# Reading a Binder Interface on 2-Isopropylmalate Synthase, Mutation by Mutation

The target is 2-isopropylmalate synthase from Methanosarcinales, an enzyme of leucine biosynthesis; the chain used here may be one domain of it. The binder is a 79-residue minibinder.

Target sequence: MGKGSKREQAITLKEVSVMTGNIITPTAAVKAIIDGEEHIEANTGVGPVDAALGTLESMLGERFKVKIRDFKIAAISGGSDALAEVIIGVEDENGRTVTARAAREDIVMASVEAFVTGINRLISIDR

Starting binder sequence: DDEDEPTVTVLEATDRLIHALIEFPPAPAGDRIEIFLYRTPGVRTVPLRVRPNGEERLYRFTIAVDDDGRTLTVTAEKQ

Modelled complex:
């Protein structure tokens, strides 16, 4: 009958911090507005991207279950401003899939932005 | 080579991202922590257990970002 949840609100990313390196477990902390409420979570991962995306997935929790399908990184050469493009397939619990992309000199934030874009597209589909 | 304090280098600072590198002496090149901060003005204190040169240490890092989001100060206090 209707989608009875308040999922029509976009996720607004407020803060991301990621720590990684050769001597620590990769860790990410994220602050975001979801359904008009501020959420702050932190998680570890096997890499900095994994930590960041896993934290976002955990923050969504039961509100909006997603899976990452297809994760690709492609170099976009461009002189002194080389970029990496991240392409993420995001699947919701109903099997709907969208593809989203972002390009940054920093692959961690490119991954985060691509994932958030994909999630917001799924929320806006609402069919 | 006896200085115990890590050094901090800011690799990129824009209005949307600060990317910084914490390097630990007297470690071989590569003992390091990378920090990525996206829209995180303010002061944070982060306790981290790290193993520079294979020896475990506990640090309290204070990370301060100015209101413009471009100036980063990191201090490390060994516990």
């Amino acid at each position: 009958m209707g989608k009875g949840s308040k999922r029509e609100q976009a996720i607004t990313l407020k803060e991301v911090s990621v720590m990684t390196g050769n001597i620590i477990t990769p860790t990410a902390a994220v602050k975001a507005i979801i359904d008009g409420e501020e959420h702050i979570e932190a998680n570890t991962g096997v890499g900095p991207v994994d930590a960041a995306l896993g934290t976002l997935e955990s923050m969504l929790g039961e509100r909006f279950k997603v899976k990452i399908r297809d994760f690709k990184i492609a170099a976009i050469s461009g002189g002194s401003d080389a970029l990496a493009e991240v392409i993420i397939g995001v699947e919701d619990e109903n099997g709907r899939t969208v593809t989203a992309r972002a390009a940054r000199e920093d692959i961690v934030m490119a991954s985060v932005e691509a994932f958030v874009t994909g999630i917001n597209r799924l929320i806006s589909i609402d069919r | 080579d006896d200085e115990d304090e890590p050094t901090v280098t800011v690799l990129e600072a824009t209005d949307r991202l600060i990317h910084a590198l914490i390097e630990f002496p007297p470690a071989p090149a590569g003992d390091r922590i990378e920090i990525f901060l996206y829209r995180t003005p303010g002061v944070r204190t982060v306790p981290l257990r790290v193993r520079p040169n294979g020896e475990e240490r506990l640090y309290r890092f204070t990370i301060a970002v100015d209101d413009d989001g471009r100036t980063l100060t990191v201090t490390a206090e060994k516990q």

Every verdict on binding here is a computed prediction, and the structures are modelled too; nothing was measured.

The site centers on an exposed target strand, Leu13 to Thr20, and the loop after it, Gly21 to Thr25. The binder's third strand, residues 33 to 38, lies along that target strand and pairs with it backbone to backbone: binder Glu34 with target Thr20, Phe36 with Val18, Tyr38 with Val16. Binder Ile33, Ile35, Leu48 and Val50 cover target Met19, Ile23 and Ile24. At the edge, target Arg104, Glu105 and Asp106 add charge. Each round below changes two binder residues in the current lead, the best design so far.

## Round 1: Phe24Tyr + Leu48Phe

Phe24, in a binder loop, rests against target Ile23. Leu48, on the fourth strand, covers target Met19. Both mutations enlarge the side chain, and tyrosine also brings a hydroxyl.

Predicted binding is reduced, and the starting design remains the current lead. The model doesn't place this variant reliably, so its new contacts are unknown. One possible reason is that a polar hydroxyl suits greasy Ile23 poorly.

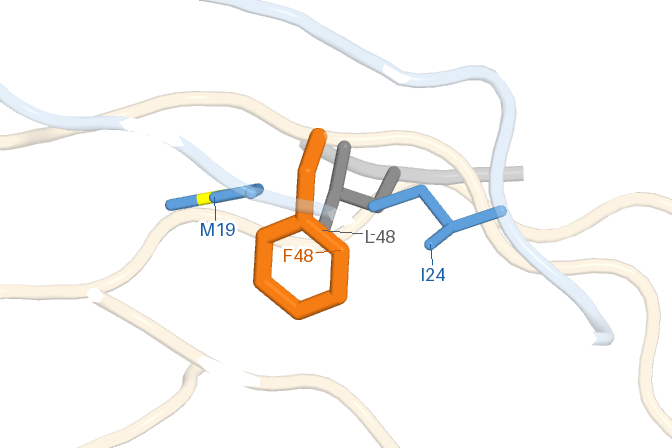
Close-up of Leu48Phe near target Met19 and Ile24, with the old side chain in gray, the new one in orange and the target's residues in blue. Throughout, dashed lines are the polar contacts of just the one model drawn; the discussion ignores those that don't recur across predictions.

## Round 2: Arg32Lys + Leu37Asn

Arg32 sits in the loop before the third strand, where its backbone hydrogen-bonds to both the backbone and the side chain of target Asn22. Leu37, on that strand, packs against target Ser17.

The pair underperforms the current lead in silico and is dropped. Again there is no dependable placement to inspect. Lysine keeps the positive charge, while asparagine is short and polar, so lost packing at Ser17 may be part of the cost.

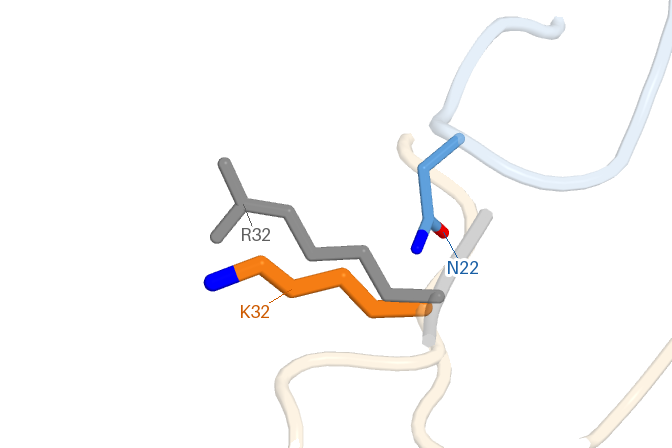
Close-up of Arg32Lys near target Asn22, with the variant laid onto the earlier design's pose.

## Round 3: Ile33Arg + Val50Met

Ile33 opens the third strand and packs on target Ile23 and Ile24. Val50, on the fourth strand, also meets Ile24.

These mutations are predicted to destabilize the complex, and the current lead stands. The variant's contacts can't be read with confidence. A charged arginine is probably a poor substitute for isoleucine between two greasy target side chains.

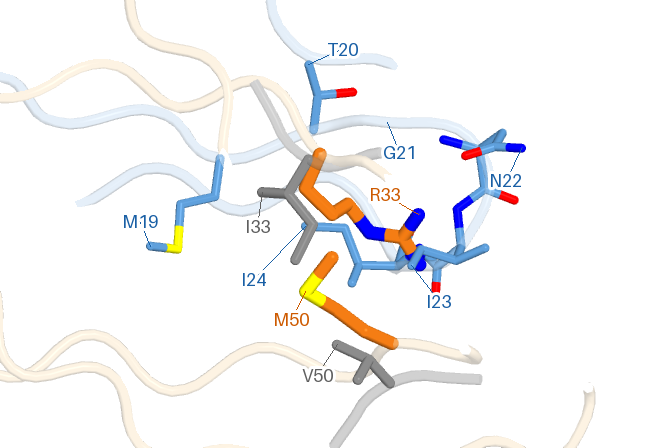
Close-up of Ile33Arg and Val50Met near target Met19, Thr20, Gly21, Asn22, Ile23 and Ile24, with the variant laid onto the earlier design's pose.

## Round 4: Glu12Met + Ile35His

Glu12, on the first strand, lies near target Glu105, a pairing of like charges. Ile35, mid-way along the third strand, packs on target Met19.

Predicted binding is reduced, so neither mutation is carried forward. The model leaves the new contacts unresolved. Methionine removes the like-charge clash, yet the pair still loses; polar histidine against Met19 may outweigh any relief.

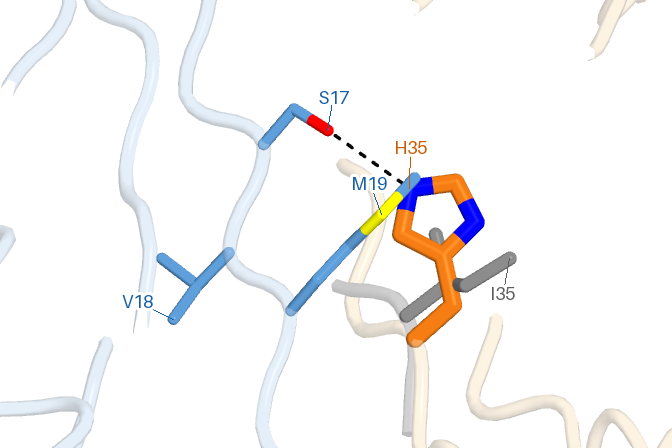
Close-up of Ile35His near target Ser17, Val18 and Met19.

## Round 5: Phe36Asn + Pro52Ala

Phe36 pairs with target Val18 through its backbone and packs on the same residue with its ring. Pro52, in a loop, makes only slight contact with target Ile23.

The double mutant underperforms in silico, leaving the current lead in place. No new contacts can be assigned. Small, polar asparagine likely gives up the ring's greasy packing on Val18.

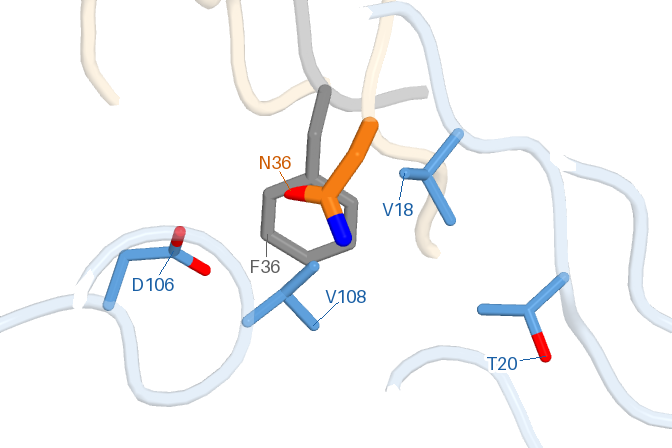
Close-up of Phe36Asn near target Val18, Thr20, Asp106 and Val108, with the variant laid onto the earlier design's pose.

## Round 6: Arg44Lys + Arg49Asn

Both residues are on the fourth strand. At this stage Arg44 has no lasting contact with the target, and Arg49 only grazes target Ile24.

Predicted binding is essentially unchanged, and the current lead is kept. The variant's placement is uncertain, but the result fits two side chains that were contributing little.

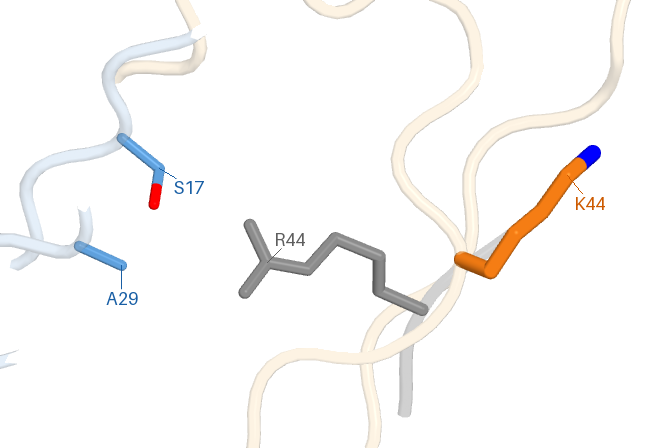
Close-up of Arg44Lys near target Ser17 and Ala29.

## Round 7: Phe24Met + Phe36Leu

Phe24 packs on target Ile23, and Phe36 packs on target Val18 while its backbone pairs there. Both replacements are greasy but lack a ring.

This pair is predicted to destabilize the complex, and both phenylalanines stay. The new contacts can't be trusted. Hydrophobic character alone appears insufficient here; the broad aromatic face may matter at one or both positions.

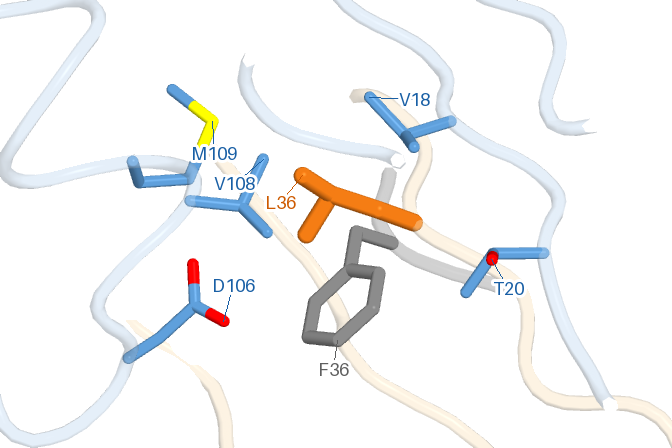
Close-up of Phe36Leu near target Val18, Thr20, Asp106, Val108 and Met109, with the variant laid onto the earlier design's pose.

## Round 8: Arg32Tyr + Leu48Phe

Arg32 holds target Asn22 through backbone hydrogen bonds. Leu48 packs on target Met19; its change to phenylalanine returns from round 1 with a different partner.

Predicted binding is improved, and this variant becomes the current lead. Tyr32 keeps the backbone bonds and adds packing on target Gly21 and Asn22, while Phe48 covers both Met19 and Ile24. The extra aromatic surface plausibly helps, though the two contributions can't be separated.

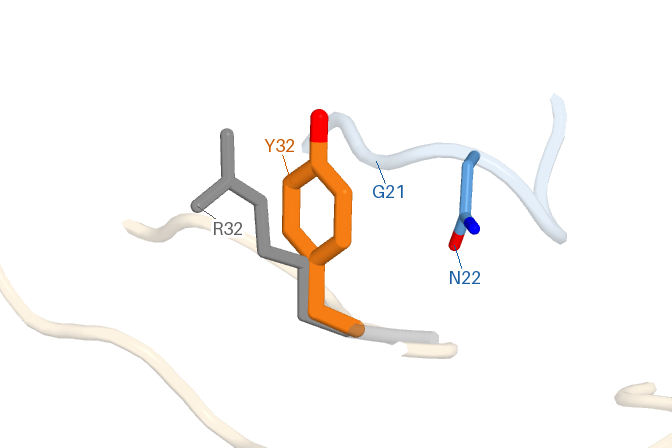
Close-up of Arg32Tyr near target Gly21 and Asn22.

## Round 9: Leu37Tyr + Arg49Met

Leu37 packs on target Ser17. Arg49 has only a glancing contact with target Ile23.

The variant underperforms the current lead in silico and is set aside. Tyr37 still packs on Ser17, and Met49 finds no stable partner. Elsewhere, binder Thr40 leaves target Glu15 and Val46 leaves Met19. Bulky tyrosine may disturb its surroundings, but the model doesn't show that directly.

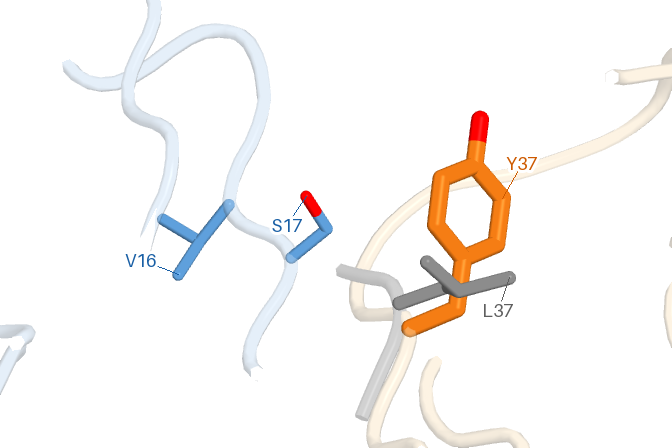
Close-up of Leu37Tyr near target Val16 and Ser17.

## Round 10: Phe36Gln + Arg39Tyr

In the current lead, Phe36 packs on target Val18, Asp106 and Val108, besides its backbone pairing with Val18. Arg39, in the loop after the third strand, lightly brushes target Leu13, Lys14 and Glu15.

Predicted binding is reduced, and the current lead holds. The new contacts are unclear. As with asparagine in round 5, a polar side chain probably fits poorly beside the two valines.

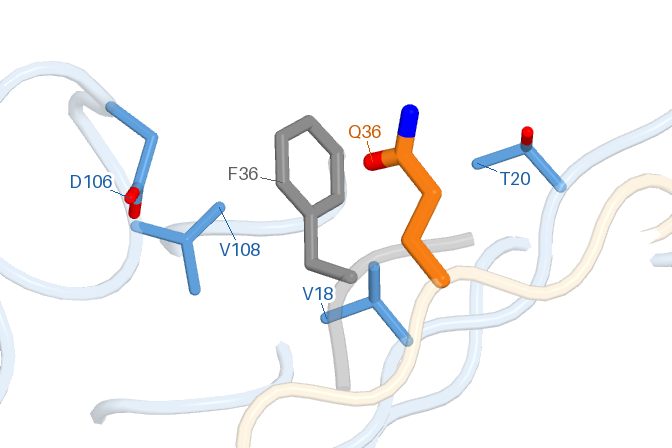
Close-up of Phe36Gln near target Val18, Thr20, Asp106 and Val108.

## Round 11: Leu37Gln + Phe48Leu

Leu37 packs on target Ser17, and Phe48 on target Met19 and Ile24. The second mutation restores the starting residue at position 48.

Predicted binding is improved by a wide margin, and the variant becomes the current lead. The side chain of Gln37 hydrogen-bonds to Ser17 and to the backbone of Val16, while still packing on Ser17. Leu48 touches Met19 and Thr27. Nearby, binder Arg44 now forms a salt bridge with target Glu15. A side chain both polar and long enough to reach seems to suit this stretch, although Phe48Leu may share the credit.

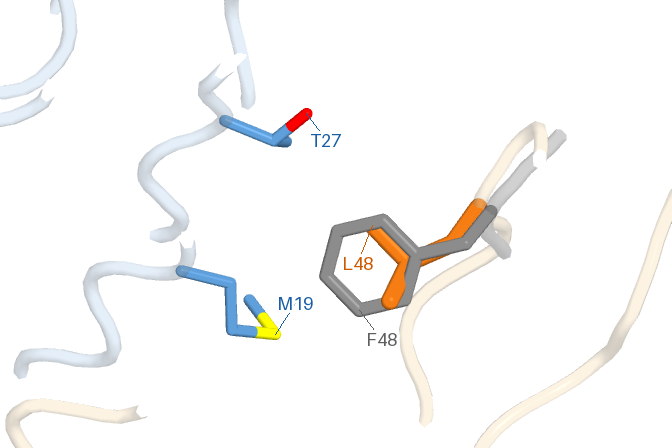
Close-up of Phe48Leu near target Met19 and Thr27, with the old binder laid onto the new pose.

## Round 12: Tyr32Arg + Ile35Leu

Tyr32 packs on target Gly21 and Asn22 and hydrogen-bonds to Asn22 through its backbone. Ile35 packs on target Met19.

The pair outperforms in silico and becomes the current lead, with arginine back at position 32. Arg32 now barely meets the target, and its bonds to Asn22 are gone. Leu35 stays on Met19, while binder Ala27 gains target Ile23, Val46 gains Thr27 and Pro47 gains Ala42. These small greasy contacts may compensate, but the cause isn't isolated.

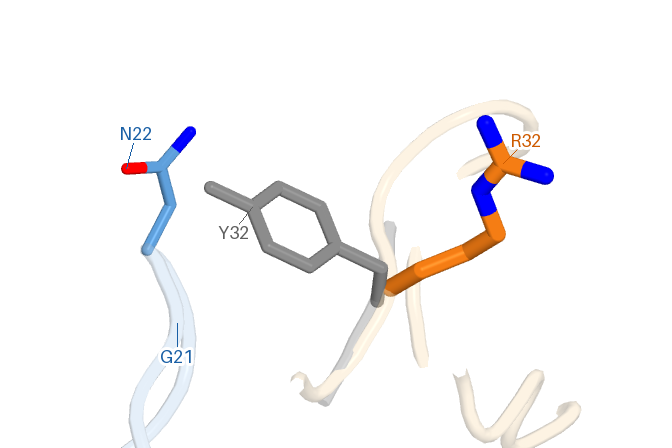
Close-up of Tyr32Arg near target Gly21 and Asn22.

## Round 13: Glu12Tyr + Arg16Asn

Glu12 lies lightly against target Glu105. Arg16, in a loop, is close to target Arg104, another like-charge pairing.

Predicted binding is reduced, and neither mutation is kept. Tyr12 does pack on Glu105, but Asn16 hardly reaches Arg104, and binder Leu48 loses target Ile24. Removing both like-charge pairings brings no predicted gain, and the contacts don't clearly say why.

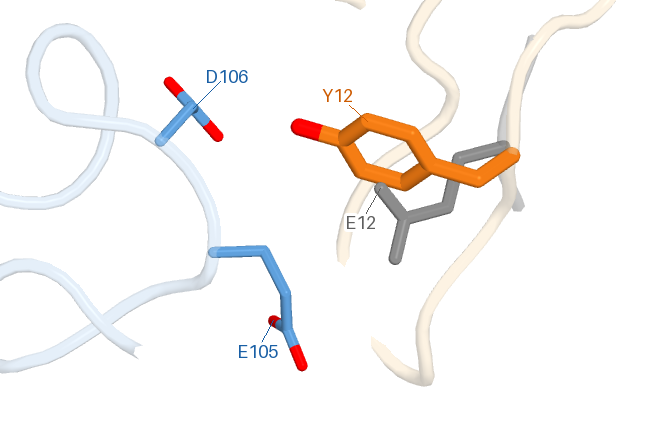
Close-up of Glu12Tyr near target Glu105 and Asp106.

## Round 14: Arg16Glu + Leu35Ile

Arg16 faces target Arg104, like charge to like. Leu35 packs on target Met19.

The variant is predicted to destabilize the complex strongly, so the current lead remains. Glu16 gains a salt bridge with Arg104 but comes near target Glu113, which shares its negative charge. Ile35 still meets Met19, yet binder Ile33 loses Met19, Phe36 loses Val108 and Ala27 loses Ile23. That lost greasy packing may outweigh the new salt bridge.

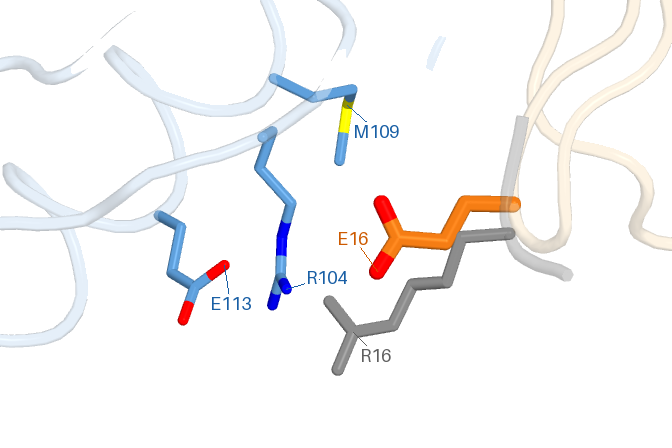
Close-up of Arg16Glu near target Arg104, Met109 and Glu113.

## Round 15: Phe36Leu + Arg44Phe

Phe36 packs on target Asp106 and Val108 and pairs with the Val18 backbone. Arg44 now packs on target Glu15 and forms a salt bridge with it.

Predicted binding falls sharply, and both mutations are rejected. Leu36 keeps the listed contacts, and Phe44 spreads over Glu15, Ser17, Ala29, Val30, Lys31 and Ile40. But the salt bridge is gone, and so is Gln37's hydrogen bond to the Val16 backbone. Losing a matched charge at Glu15 is a likely part of the cost.

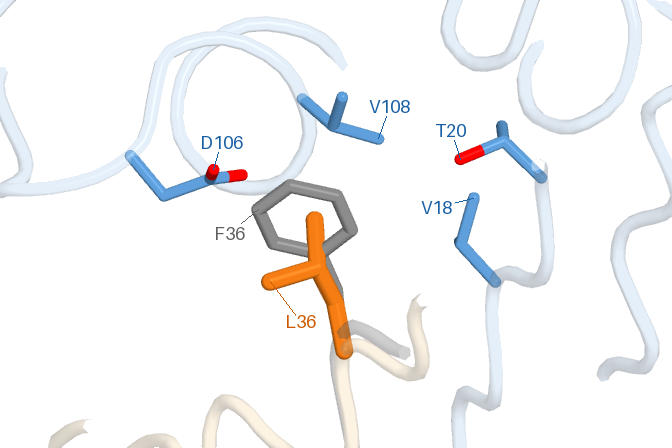
Close-up of Phe36Leu near target Val18, Thr20, Asp106 and Val108.

## Round 16: Arg51Val + Ile63Ser

Arg51, in the loop after the fourth strand, pairs with the target Ile23 backbone and hydrogen-bonds to Thr25 through its side chain. Ile63, on the fifth strand, lightly touches target Ser17 and Met19.

The pair underperforms the current lead by a large margin and is dropped. Its new contacts are not resolved. Valine's side chain cannot hydrogen-bond, so the link to Thr25 is probably lost.

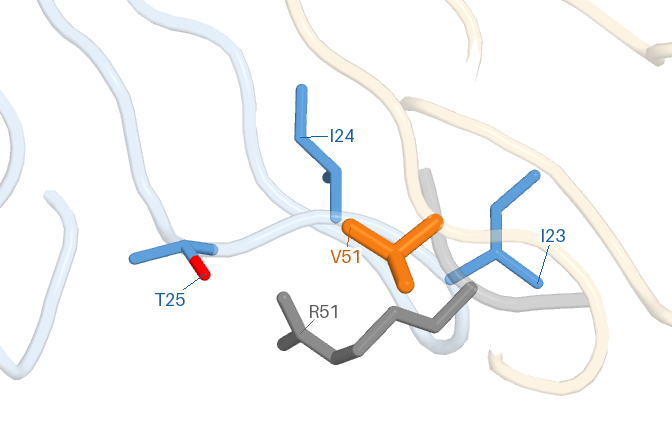
Close-up of Arg51Val near target Ile23, Ile24 and Thr25.

## Round 17: Ala27Lys + Arg51Val

Ala27, a small loop residue, packs on target Ile23. Arg51 is again replaced by valine, this time with a new partner.

Predicted binding is greatly reduced, and the current lead stays. Lys27 finds no stable contact. Val51 keeps the backbone bond to Ile23 but loses the one to Thr25, and the backbone of binder Arg49 also lets go of Thr25. The missing polar link may weaken this edge, with Ala27Lys possibly adding to the harm.

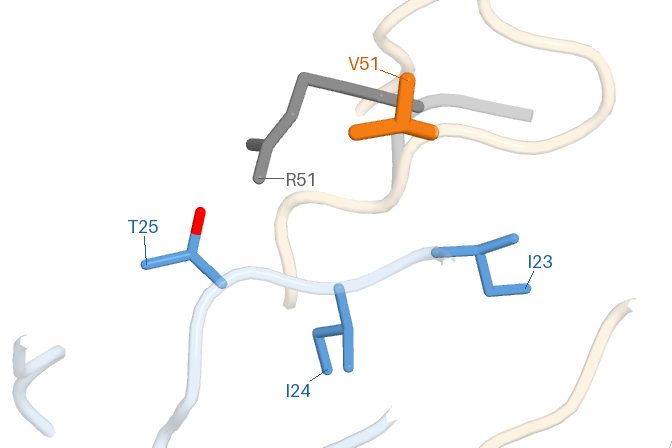
Close-up of Arg51Val near target Ile23, Ile24 and Thr25.

## Round 18: Val46Tyr + Arg51Asp

Val46, on the fourth strand, packs on target Met19, Thr27 and Ala29. Arg51 makes the same two hydrogen bonds as before.

This variant is predicted to destabilize the complex strongly, and it isn't adopted. Tyr46 gains a hydrogen bond to Ser17 but gives up Met19 and Thr27. Asp51 retains only the Ile23 backbone bond, and Arg49 again loses Thr25. A shorter, oppositely charged side chain appears unable to replace arginine here.

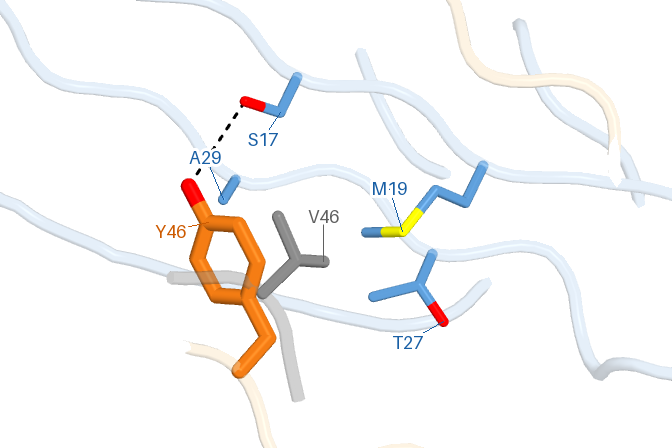
Close-up of Val46Tyr near target Ser17, Met19, Thr27 and Ala29.

## The final design

The lead from round 12 is the overall best, and its predicted binding is far better than the starting design's. Positions 32 and 48 have returned to their original residues, so only Ile35Leu and Leu37Gln separate the two.

Final binder sequence: DDEDEPTVTVLEATDRLIHALIEFPPAPAGDRIELFQYRTPGVRTVPLRVRPNGEERLYRFTIAVDDDGRTLTVTAEKQ

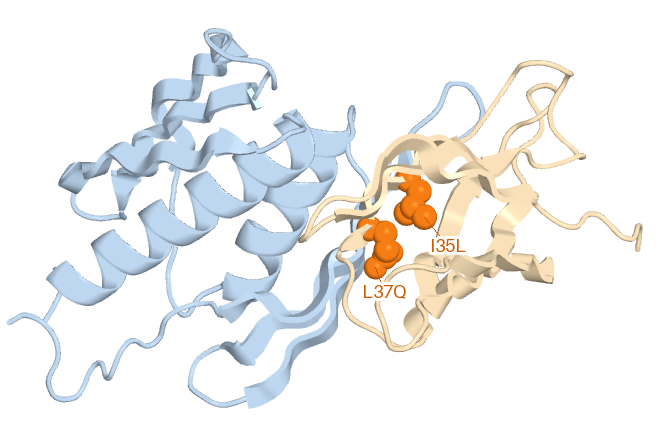
The whole final complex, with the target in pale blue, the binder in pale orange and the side chains that differ from the start as orange spheres.

## What this target wants from a binder

The predictions favor a binder strand paired with target residues 16 to 20, carrying different chemistry at neighboring positions. Position 35 wants a greasy side chain on Met19; leucine is in the best design, though every change there came with a partner. Position 36 favors phenylalanine beside Val18 and Val108: asparagine, glutamine and leucine all appear in weaker variants. Position 37 favors glutamine, long and polar enough to bond with Ser17 and the Val16 backbone, whereas asparagine and tyrosine fared worse in their pairs.

Around this strand, small or medium greasy residues suit positions 27, 33, 46, 48 and 50, which cover Met19, Ile23, Ile24 and Thr27. Position 48 is less settled, since phenylalanine appeared in both a weaker and a stronger pair. Phenylalanine looks preferable at position 24. At the edges, Arg44 can match Glu15, and Arg51 seems especially valuable for reaching Thr25: all three pairs that replaced it were much weaker.

The predictions advise against charge in the greasy patch and against bulk at position 46. They also caution against judging by single contacts. A new salt bridge at position 16 accompanied a large loss, and the backbone bonds to Asn22 are absent from the best design yet return in several weaker ones. What matters is whether the surrounding packing survives.